An antibody Fv against the protein NrdI

The starting design was an antibody Fv of 228 residues, modelled with both of its chains resting against Protein NrdI from Bifidobacterium animalis subsp. lactis. Every structure and outcome here was a computed prediction, untested by experiment.

Target sequence: MSAVVYFSSASRNTERFVEHCDFPSCGVNVFRIPLQPNAAPLNVREPYIIIVPTYGGGDARKAVPPQVKRFLNDPANREWIRGVIASGNTNFGEAYAAAGPIISRKCHVPLMYRFELMGTREDVHAVREGVRRFFSDTPTD

Starting design: VH: QVQLVQSGAEVKKPGSSVKVSCKASGYTFTDYSISWVRQAPGQGLEWIGGIFIESDATNYNAKFQGRVTITVDKSTTTAYMELSSLRSEDTAVYFCARGDNDFKLKMTDVWGQGTTVTVSS VL: DIQMTQSPSSLSASVGDRVTITCKASQSIYRKLAWYQQKPGKAPKFLIYAASNLDSGVPDRFSGSGSGTDFTLTISSLQPEDFATYFCQQLFAFPYTFGQGTKLEIK

Backbone model:
Amino acid sequence: MSAVVYFSSASRNTERFVEHCDFPSCGVNVFRIPLQPNAAPLNVREPYIIIVPTYGGGDARKAVPPQVKRFLNDPANREWIRGVIASGNTNFGEAYAAAGPIISRKCHVPLMYRFELMGTREDVHAVREGVRRFFSDTPTD
Amino acid sequence: QVQLVQSGAEVKKPGSSVKVSCKASGYTFTDYSISWVRQAPGQGLEWIGGIFIESDATNYNAKFQGRVTITVDKSTTTAYMELSSLRSEDTAVYFCARGDNDFKLKMTDVWGQGTTVTVSS
Amino acid sequence: DIQMTQSPSSLSASVGDRVTITCKASQSIYRKLAWYQQKPGKAPKFLIYAASNLDSGVPDRFSGSGSGTDFTLTISSLQPEDFATYFCQQLFAFPYTFGQGTKLEIK
């Protein structure tokens, strides 16, 4: 089995992006890291790509949402990560989508894609196709 | 034309270190990864480790943990692999290879010419 | 670590023969498998990515198939330049392990 794990703030920008990608139509499971701090922890025991927003308004120390840190600090979750996709705001220059490089470095996985805010139709297509190909059991064109 | 050009052959004594360079050209260096692979005389290929250049994320084969350091200099588009505490069984040809990030599906698609490292016992 | 086992370890064949080399992974790697050709004294040459996609410039007599744990490289009509050692590599999980190689020799 294969999955996308995502976190989305109250803005729901990342949630809408993930909905548009329609990963279940590719046979890829979708799990949401809970927004609420007292929610039961999410446990994922299959290979996954994580999709996360960047917090902190350009401050790298605050870039990774606390809920994502909590999820990835569990070694049993961390061992299944295969890559990270991050969103950000290009107004922050080098800090654009900084949650991506930080997670990539700490979890030793590639930063696979970056997109701005809610993403474009082109971003949705690129991520949907990249995830499908990454986990595909069938030949690609 | 995408190229990876490695530094020249090295002869080293046991207990010393070697640092092999891999100069990349013909492409956007930070969009890719660099892996290091070795081949002892008459043996197969052994993956040493790699680096995702944009994020500086490294991975090492546990066999080499503690003895290998992979770094990059983005300004010169050059990757380095340093192997310390050399032993005679480290005698091999060392290759660098470029790869797309896993998402793009092509890994180790362009190889350097190899660097022979001989550790005299 | 994911172990990659190639079969056979060596193979003798004649020009014009159809040759099949297999590679088995110790766990599912989906289609994250590459094939390489290596001649003595040379760096490996990239042949196939994602189990079945030929790299640019690779002759169409080469083909790859499989997914999950079982993979096959096929050369449909062997040419003199195809005598080499062939390696598979999994690219799903670190460390990105290679198979032990298959030496293809002229009969």

Numbering ran sequentially along each chain, without an antibody scheme. Heavy-chain CDR-H2 lay along the target from Pro101 to Arg114, while heavy-chain Phe103 reached into a hydrophobic patch. The light chain covered the target's N-terminus and its C-terminal stretch from Phe134 onward. Each variant was built from, and compared with, the best design so far, called the parent.

1. The first variant combined heavy-chain N101G and L105D in CDR-H3, where Asn101 had grazed target Pro110 and Leu111, and Leu105 had grazed target Arg133. Predicted affinity showed no real departure from the parent. Asp105 formed a salt bridge with Arg133, but CDR-H2 lost hydrogen bonds to target Ser104 and His108, which may have offset it. Neither change was kept.

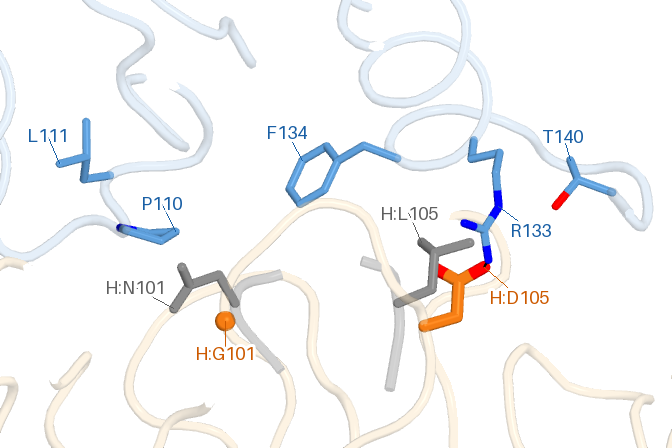
Heavy-chain L105D and N101G, with old side chains gray, new ones orange, and target residues including Pro110, Leu111 and Arg133 blue. Here and below, any dashes link polar atoms that lie close in one sampled model; the description keeps to bonds found in a majority of the models.

2. Heavy-chain L105P, beside target Arg133, came with light-chain R31K in CDR-L1, where arginine had lain along target Ser136 to Pro139 and hydrogen-bonded to the Thr138 backbone. Carrying both, the binder was essentially unchanged in predicted binding, and the parent stayed. Pro105 rested against Arg133, and Lys31 bonded to the Asp137 backbone instead. One long, positive side chain apparently could stand in for another.

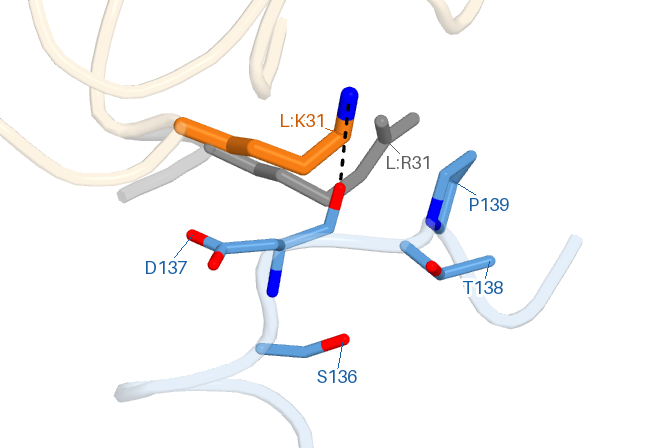
Light-chain R31K with target Ser136, Asp137, Thr138 and Pro139.

3. Next came heavy-chain S55T and N101H. Ser55, in CDR-H2, had touched target Pro101 and hydrogen-bonded to Ser104 and Arg105, while Asn101 had only skimmed the surface. Here the pair raised predicted binding slightly and became the parent. Thr55 kept those bonds and added packing against target Ser104 and Leu111, while His101 settled against target Pro110. Threonine's extra methyl group plausibly improved the fit, though neither change was made alone.

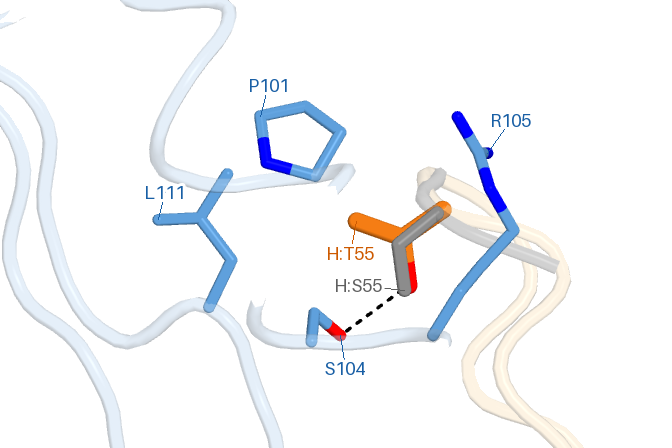
Heavy-chain S55T with target Pro101, Ser104, Arg105 and Leu111.

4. Heavy-chain H101G removed the ring that leaned on target Pro110. From what the model said, this likely had little effect on binding, and histidine stayed. Gly101 only brushed target Pro110 and Met112, while neighbouring heavy-chain Asp102 picked up contact with Met112. The ring therefore seemed dispensable, hinting that Thr55 had mattered more in the previous variant.

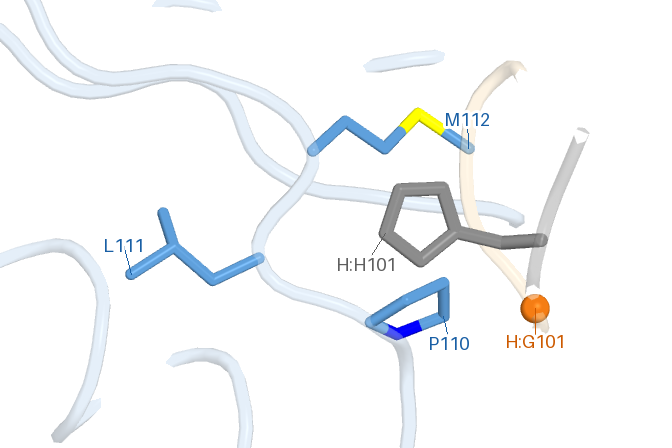
Heavy-chain H101G with target Pro110, Leu111 and Met112.

5. Light-chain F92Y added a hydroxyl to a CDR-L3 ring nestled among target Pro47, Arg82 and Phe134. Bearing this substitution, the binder was predicted to bind less strongly, and the change was dropped. Tyrosine touched the same residues, so the contacts did not explain the decline. Partly burying a hydroxyl without a hydrogen-bond partner was one possible cost.

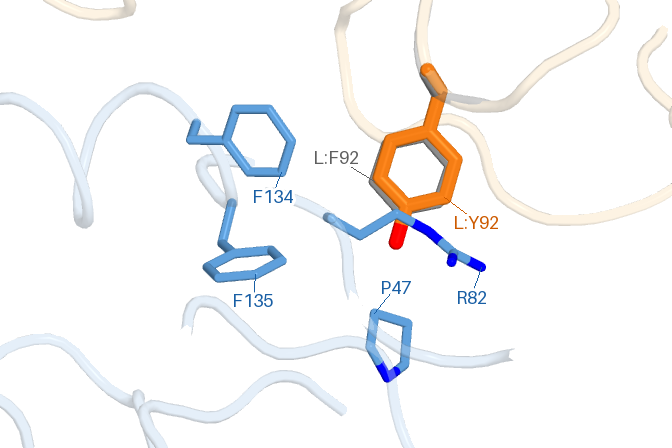
Light-chain F92Y with target Pro47, Arg82, Phe134 and Phe135.

6. Heavy-chain H101Y, at the contact with target Pro110, was paired with light-chain I29V, at a CDR-L1 position with no lasting target contact. Computed affinity stayed about level with the parent, which was retained. Tyr101 lay against Pro110 as histidine had, and Val29 remained out of contact. Both replacements probably just did the jobs of their predecessors.

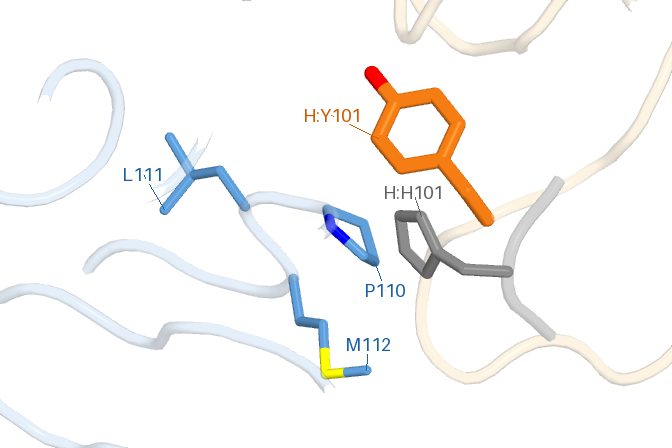
Heavy-chain H101Y with target Pro110, Leu111 and Met112.

7. Heavy-chain E54W replaced the CDR-H2 glutamate that formed a salt bridge with target Arg114. With tryptophan there, the binder was severely impaired in predicted binding, and the variant was discarded. The model could not place it reliably, so no new contacts could be read. Losing the charge pair, adding a bulky ring, or both could have been responsible.

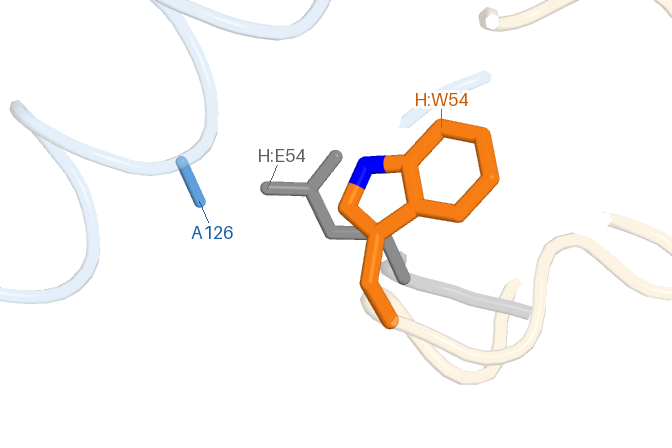
Heavy-chain E54W with target Ala126, the old binder laid onto the new pose.

8. Heavy-chain H101L and light-chain R31E altered the histidine on target Pro110 and the arginine along target Ser136 to Pro139. Here the changes lowered predicted binding sharply and were not kept. Leu101 held no stable contact, and Glu31 only skimmed the target's tail, without the bond to Thr138. A negative charge near target Asp137 was the likelier culprit, since heavy-chain position 101 had tolerated other residues, but it was not tested alone.

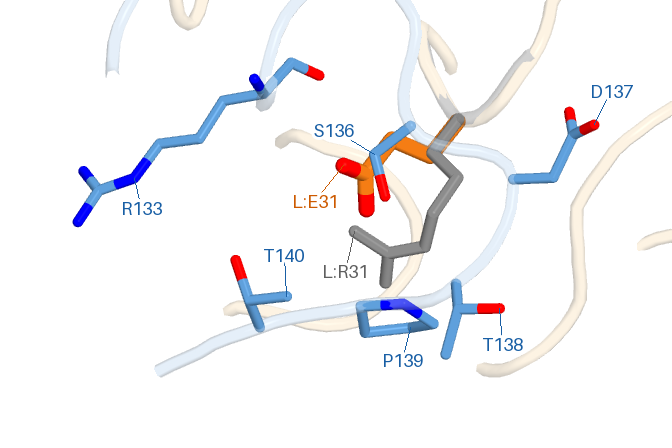
Light-chain R31E with target Arg133 and Ser136 through Thr140.

9. Heavy-chain F103M changed the CDR-H3 ring seated among target Ile85, Met112, Tyr113, Val127, Gly130 and Val131. According to the model, it likely diminished binding, so phenylalanine stayed. Methionine gained a backbone hydrogen bond to target Arg133 but no longer reached Val127 or Val131. A slim, flexible chain probably filled this hydrophobic patch less well than a broad ring.

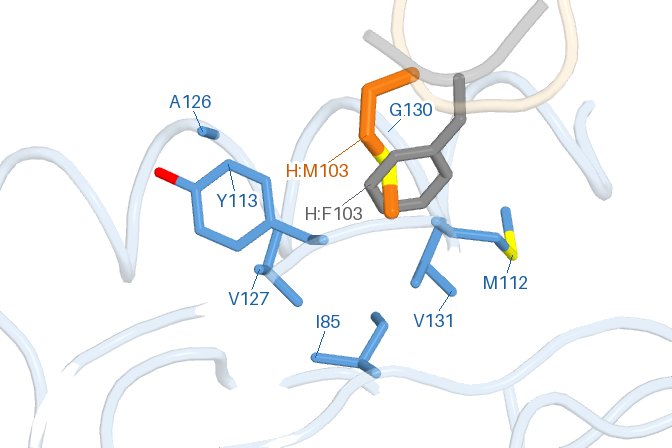
Heavy-chain F103M with target residues including Ile85, Met112, Val127 and Val131.

10. Light-chain K32F replaced a CDR-L1 lysine that lay against target Phe134. With this substitution, the binder was expected to bind far less strongly, and the parent stood. Phe32 touched target Phe134 and Phe135, but light-chain Tyr30 lost its hydrogen bond to target Met1, heavy-chain Thr55 lost its bond to Arg105, and heavy-chain Lys104 approached the like-charged target Arg133. Accommodating the ring seemed to have shifted the whole Fv.

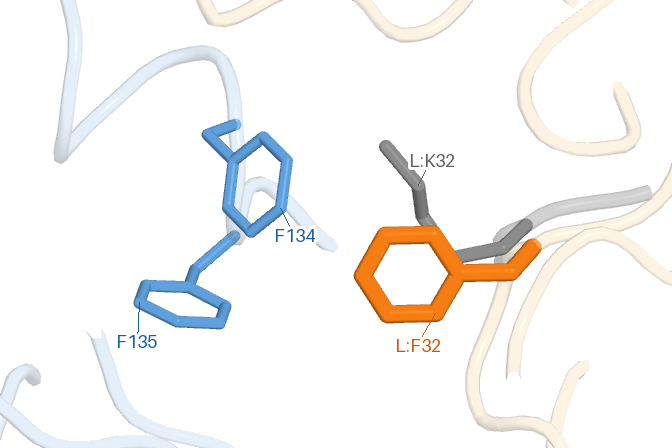
Light-chain K32F with target Phe134 and Phe135, the old binder laid onto the new pose.

11. Heavy-chain H101L and F103L put leucines in place of the histidine on target Pro110 and the ring in the hydrophobic patch. Predicted affinity declined from the parent, and both were dropped. Leu101 made only glancing contact, while Leu103 stayed in the patch but missed target Tyr113 and Val127. As with methionine, poorer filling was a reasonable explanation, although the two changes could not be separated.

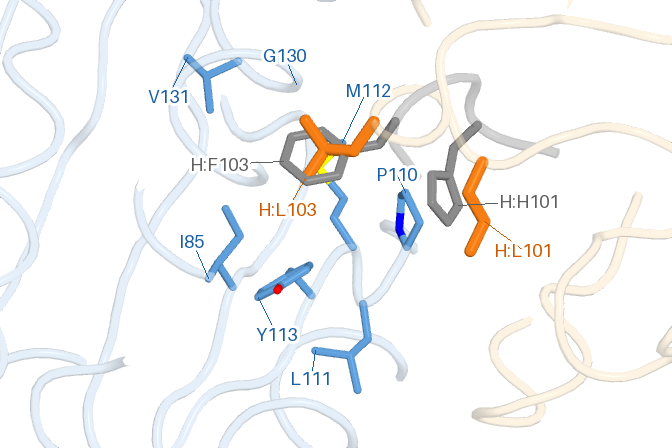
Heavy-chain F103L and H101L with target residues including Ile85, Pro110, Met112 and Val131.

12. Light-chain Y96R changed a CDR-L3 residue that had no consistent contact with the target. Carrying it, the binder was improved in predicted binding and became the parent. Arg96 made no consistent contact either. Light-chain Phe92 gained target Phe135 and heavy-chain Phe103 lost Tyr113, but the same shifts had appeared in variant 6 without benefit, so the contacts left this gain unexplained.

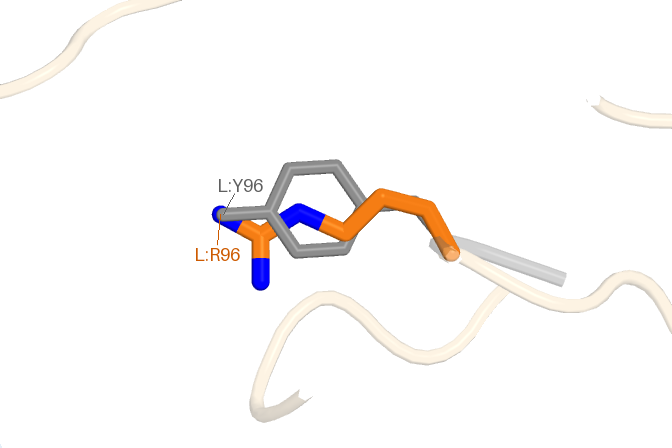
Light-chain Y96R, with no target residue close enough to be drawn.

13. Heavy-chain A57Y enlarged a small CDR-H2 residue that sat against target Ser104 and Arg105. Here the change lowered modelled binding greatly, and alanine stayed. No dependable arrangement of the complex emerged. The loop presumably ran too close to this target helix to leave room for a tyrosine.

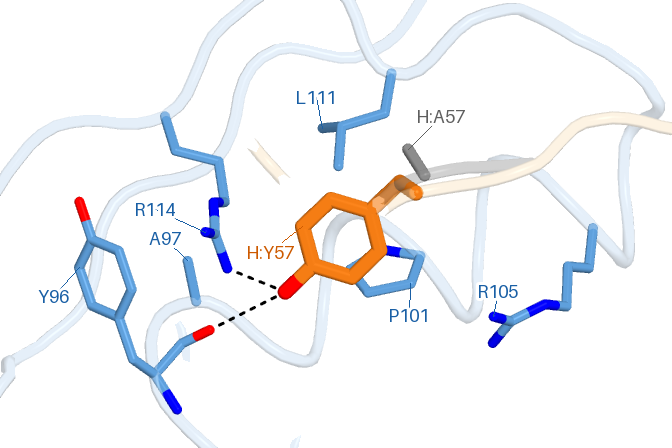
Heavy-chain A57Y with target residues including Pro101, Arg105 and Leu111, the old binder laid onto the new pose.

14. Heavy-chain H101M replaced a histidine that, in this parent, only brushed target Pro110 and Leu111. The model suggested that it likely had no appreciable effect on binding, and it was not adopted. Methionine brushed the same residues, consistent with a peripheral position where the side chain counted for little.

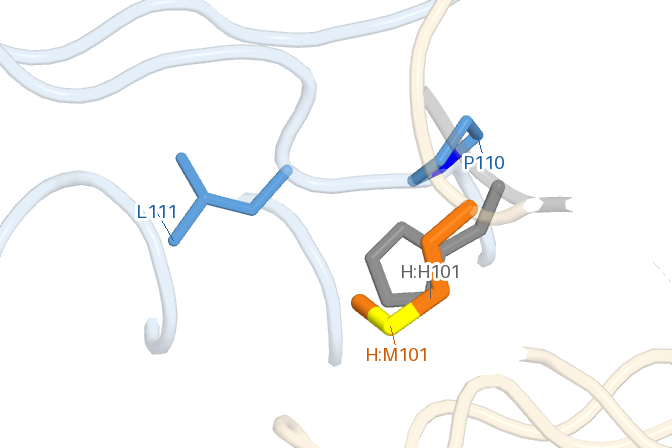
Heavy-chain H101M with target Pro110 and Leu111.

15. Heavy-chain L105Y was combined with light-chain F92Q. Leu105 had rested on target Arg133, and Phe92 among target Pro47, Arg82, Phe134 and Phe135. Bearing both substitutions, the binder was predicted to bind much less strongly and was set aside. Its placement was too uncertain to assign contacts. Putting a polar amide into a largely hydrophobic site would fit the decline seen with F92Y, but the larger Tyr105 may also have contributed.

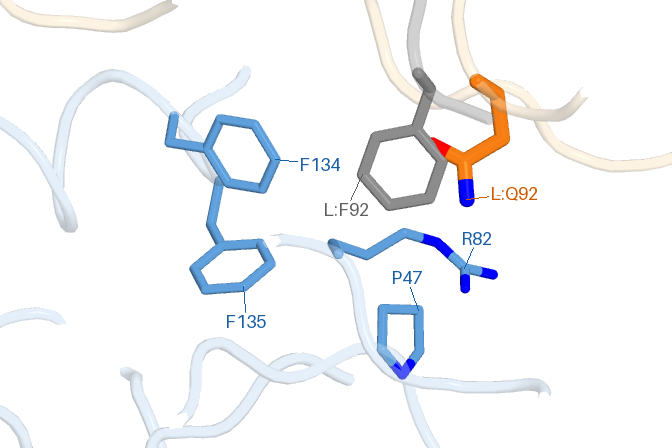
Light-chain F92Q with target Pro47, Arg82, Phe134 and Phe135.

16. Light-chain A93N changed a CDR-L3 alanine in faint contact with target Arg82. Computed affinity hardly departed from that of the parent, which stayed. Asn93 hydrogen-bonded to Arg82, while light-chain Phe92 lost its contact with that arginine. One interaction appeared to have been traded for another.

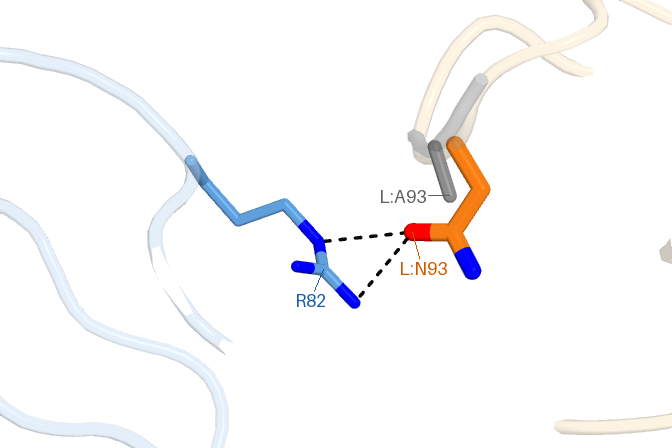
Light-chain A93N with target Arg82.

17. Light-chain K32N returned to the lysine lying against target Phe134. Carrying asparagine, the binder was improved in predicted binding and became the parent. Asn32 kept that packing and hydrogen-bonded to the Phe134 backbone, although light-chain Arg31 lost its bond to target Thr138. A compact amide probably suited this spot because it could meet the backbone without lysine's length or phenylalanine's bulk.

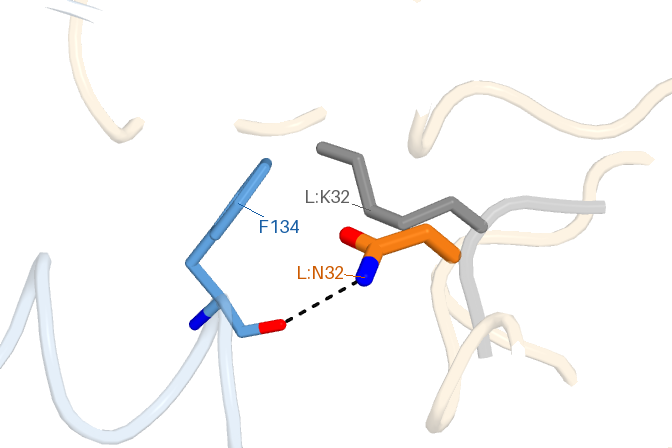
Light-chain K32N with target Phe134.

18. Heavy-chain D31N and D100N neutralized aspartates in CDR-H1 and CDR-H3, neither in sustained contact with the target. Here the pair kept predicted binding about steady and was not carried forward. The asparagines made no sustained contact either, suggesting that these charges mattered little to the interface.

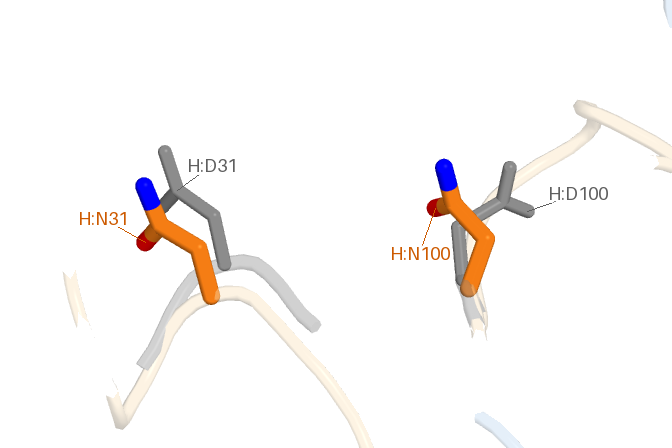
Heavy-chain D31N and D100N, with no target residue close enough to be drawn.

The best design overall was variant 17, which carried heavy-chain S55T and N101H with light-chain K32N and Y96R. It was predicted to bind far better than the starting design, and its interface was modelled with confidence.

Final design: VH: QVQLVQSGAEVKKPGSSVKVSCKASGYTFTDYSISWVRQAPGQGLEWIGGIFIETDATNYNAKFQGRVTITVDKSTTTAYMELSSLRSEDTAVYFCARGDHDFKLKMTDVWGQGTTVTVSS VL: DIQMTQSPSSLSASVGDRVTITCKASQSIYRNLAWYQQKPGKAPKFLIYAASNLDSGVPDRFSGSGSGTDFTLTISSLQPEDFATYFCQQLFAFPRTFGQGTKLEIK

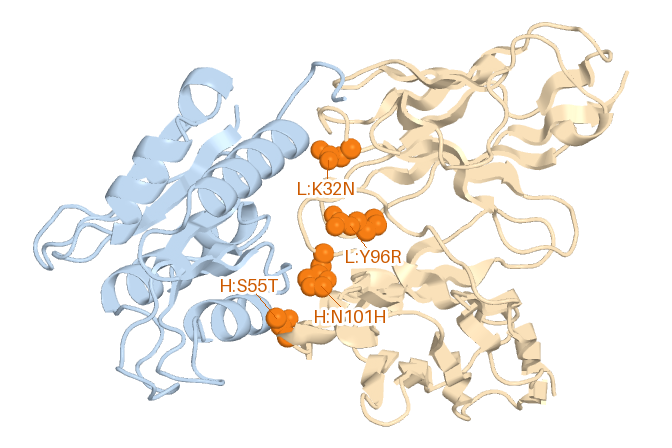
The whole final complex, with the target pale blue, the binder pale orange, and side chains that differ from the start as orange spheres.

So what did this target want from a binder? On the heavy chain, the predictions favored phenylalanine at 103, filling the patch around target Ile85, Met112 and Val131. In CDR-H2 they favored glutamate at 54 opposite target Arg114, a small residue at 57, and perhaps threonine over serine at 55. Heavy-chain Phe52, Thr58 and Asn59 held target His108 to Pro110 but were never varied, whereas heavy-chain position 101 accepted very different side chains.

On the light chain, the predictions favored phenylalanine at 92 and a compact hydrogen-bonding residue at 32, both meeting target Phe134, and probably a positive side chain at 31 along the target's tail. They also favored arginine at 96, for no reason visible in the contacts.

The things to avoid were bulky rings at heavy-chain 54 and 57 or light-chain 32, slimmer replacements for heavy-chain Phe103, added polarity at light-chain 92, and probably negative charge at light-chain 31. An extra salt bridge or hydrogen bond did not by itself ensure stronger predicted binding, and had to be weighed against what the rest of the interface gave up.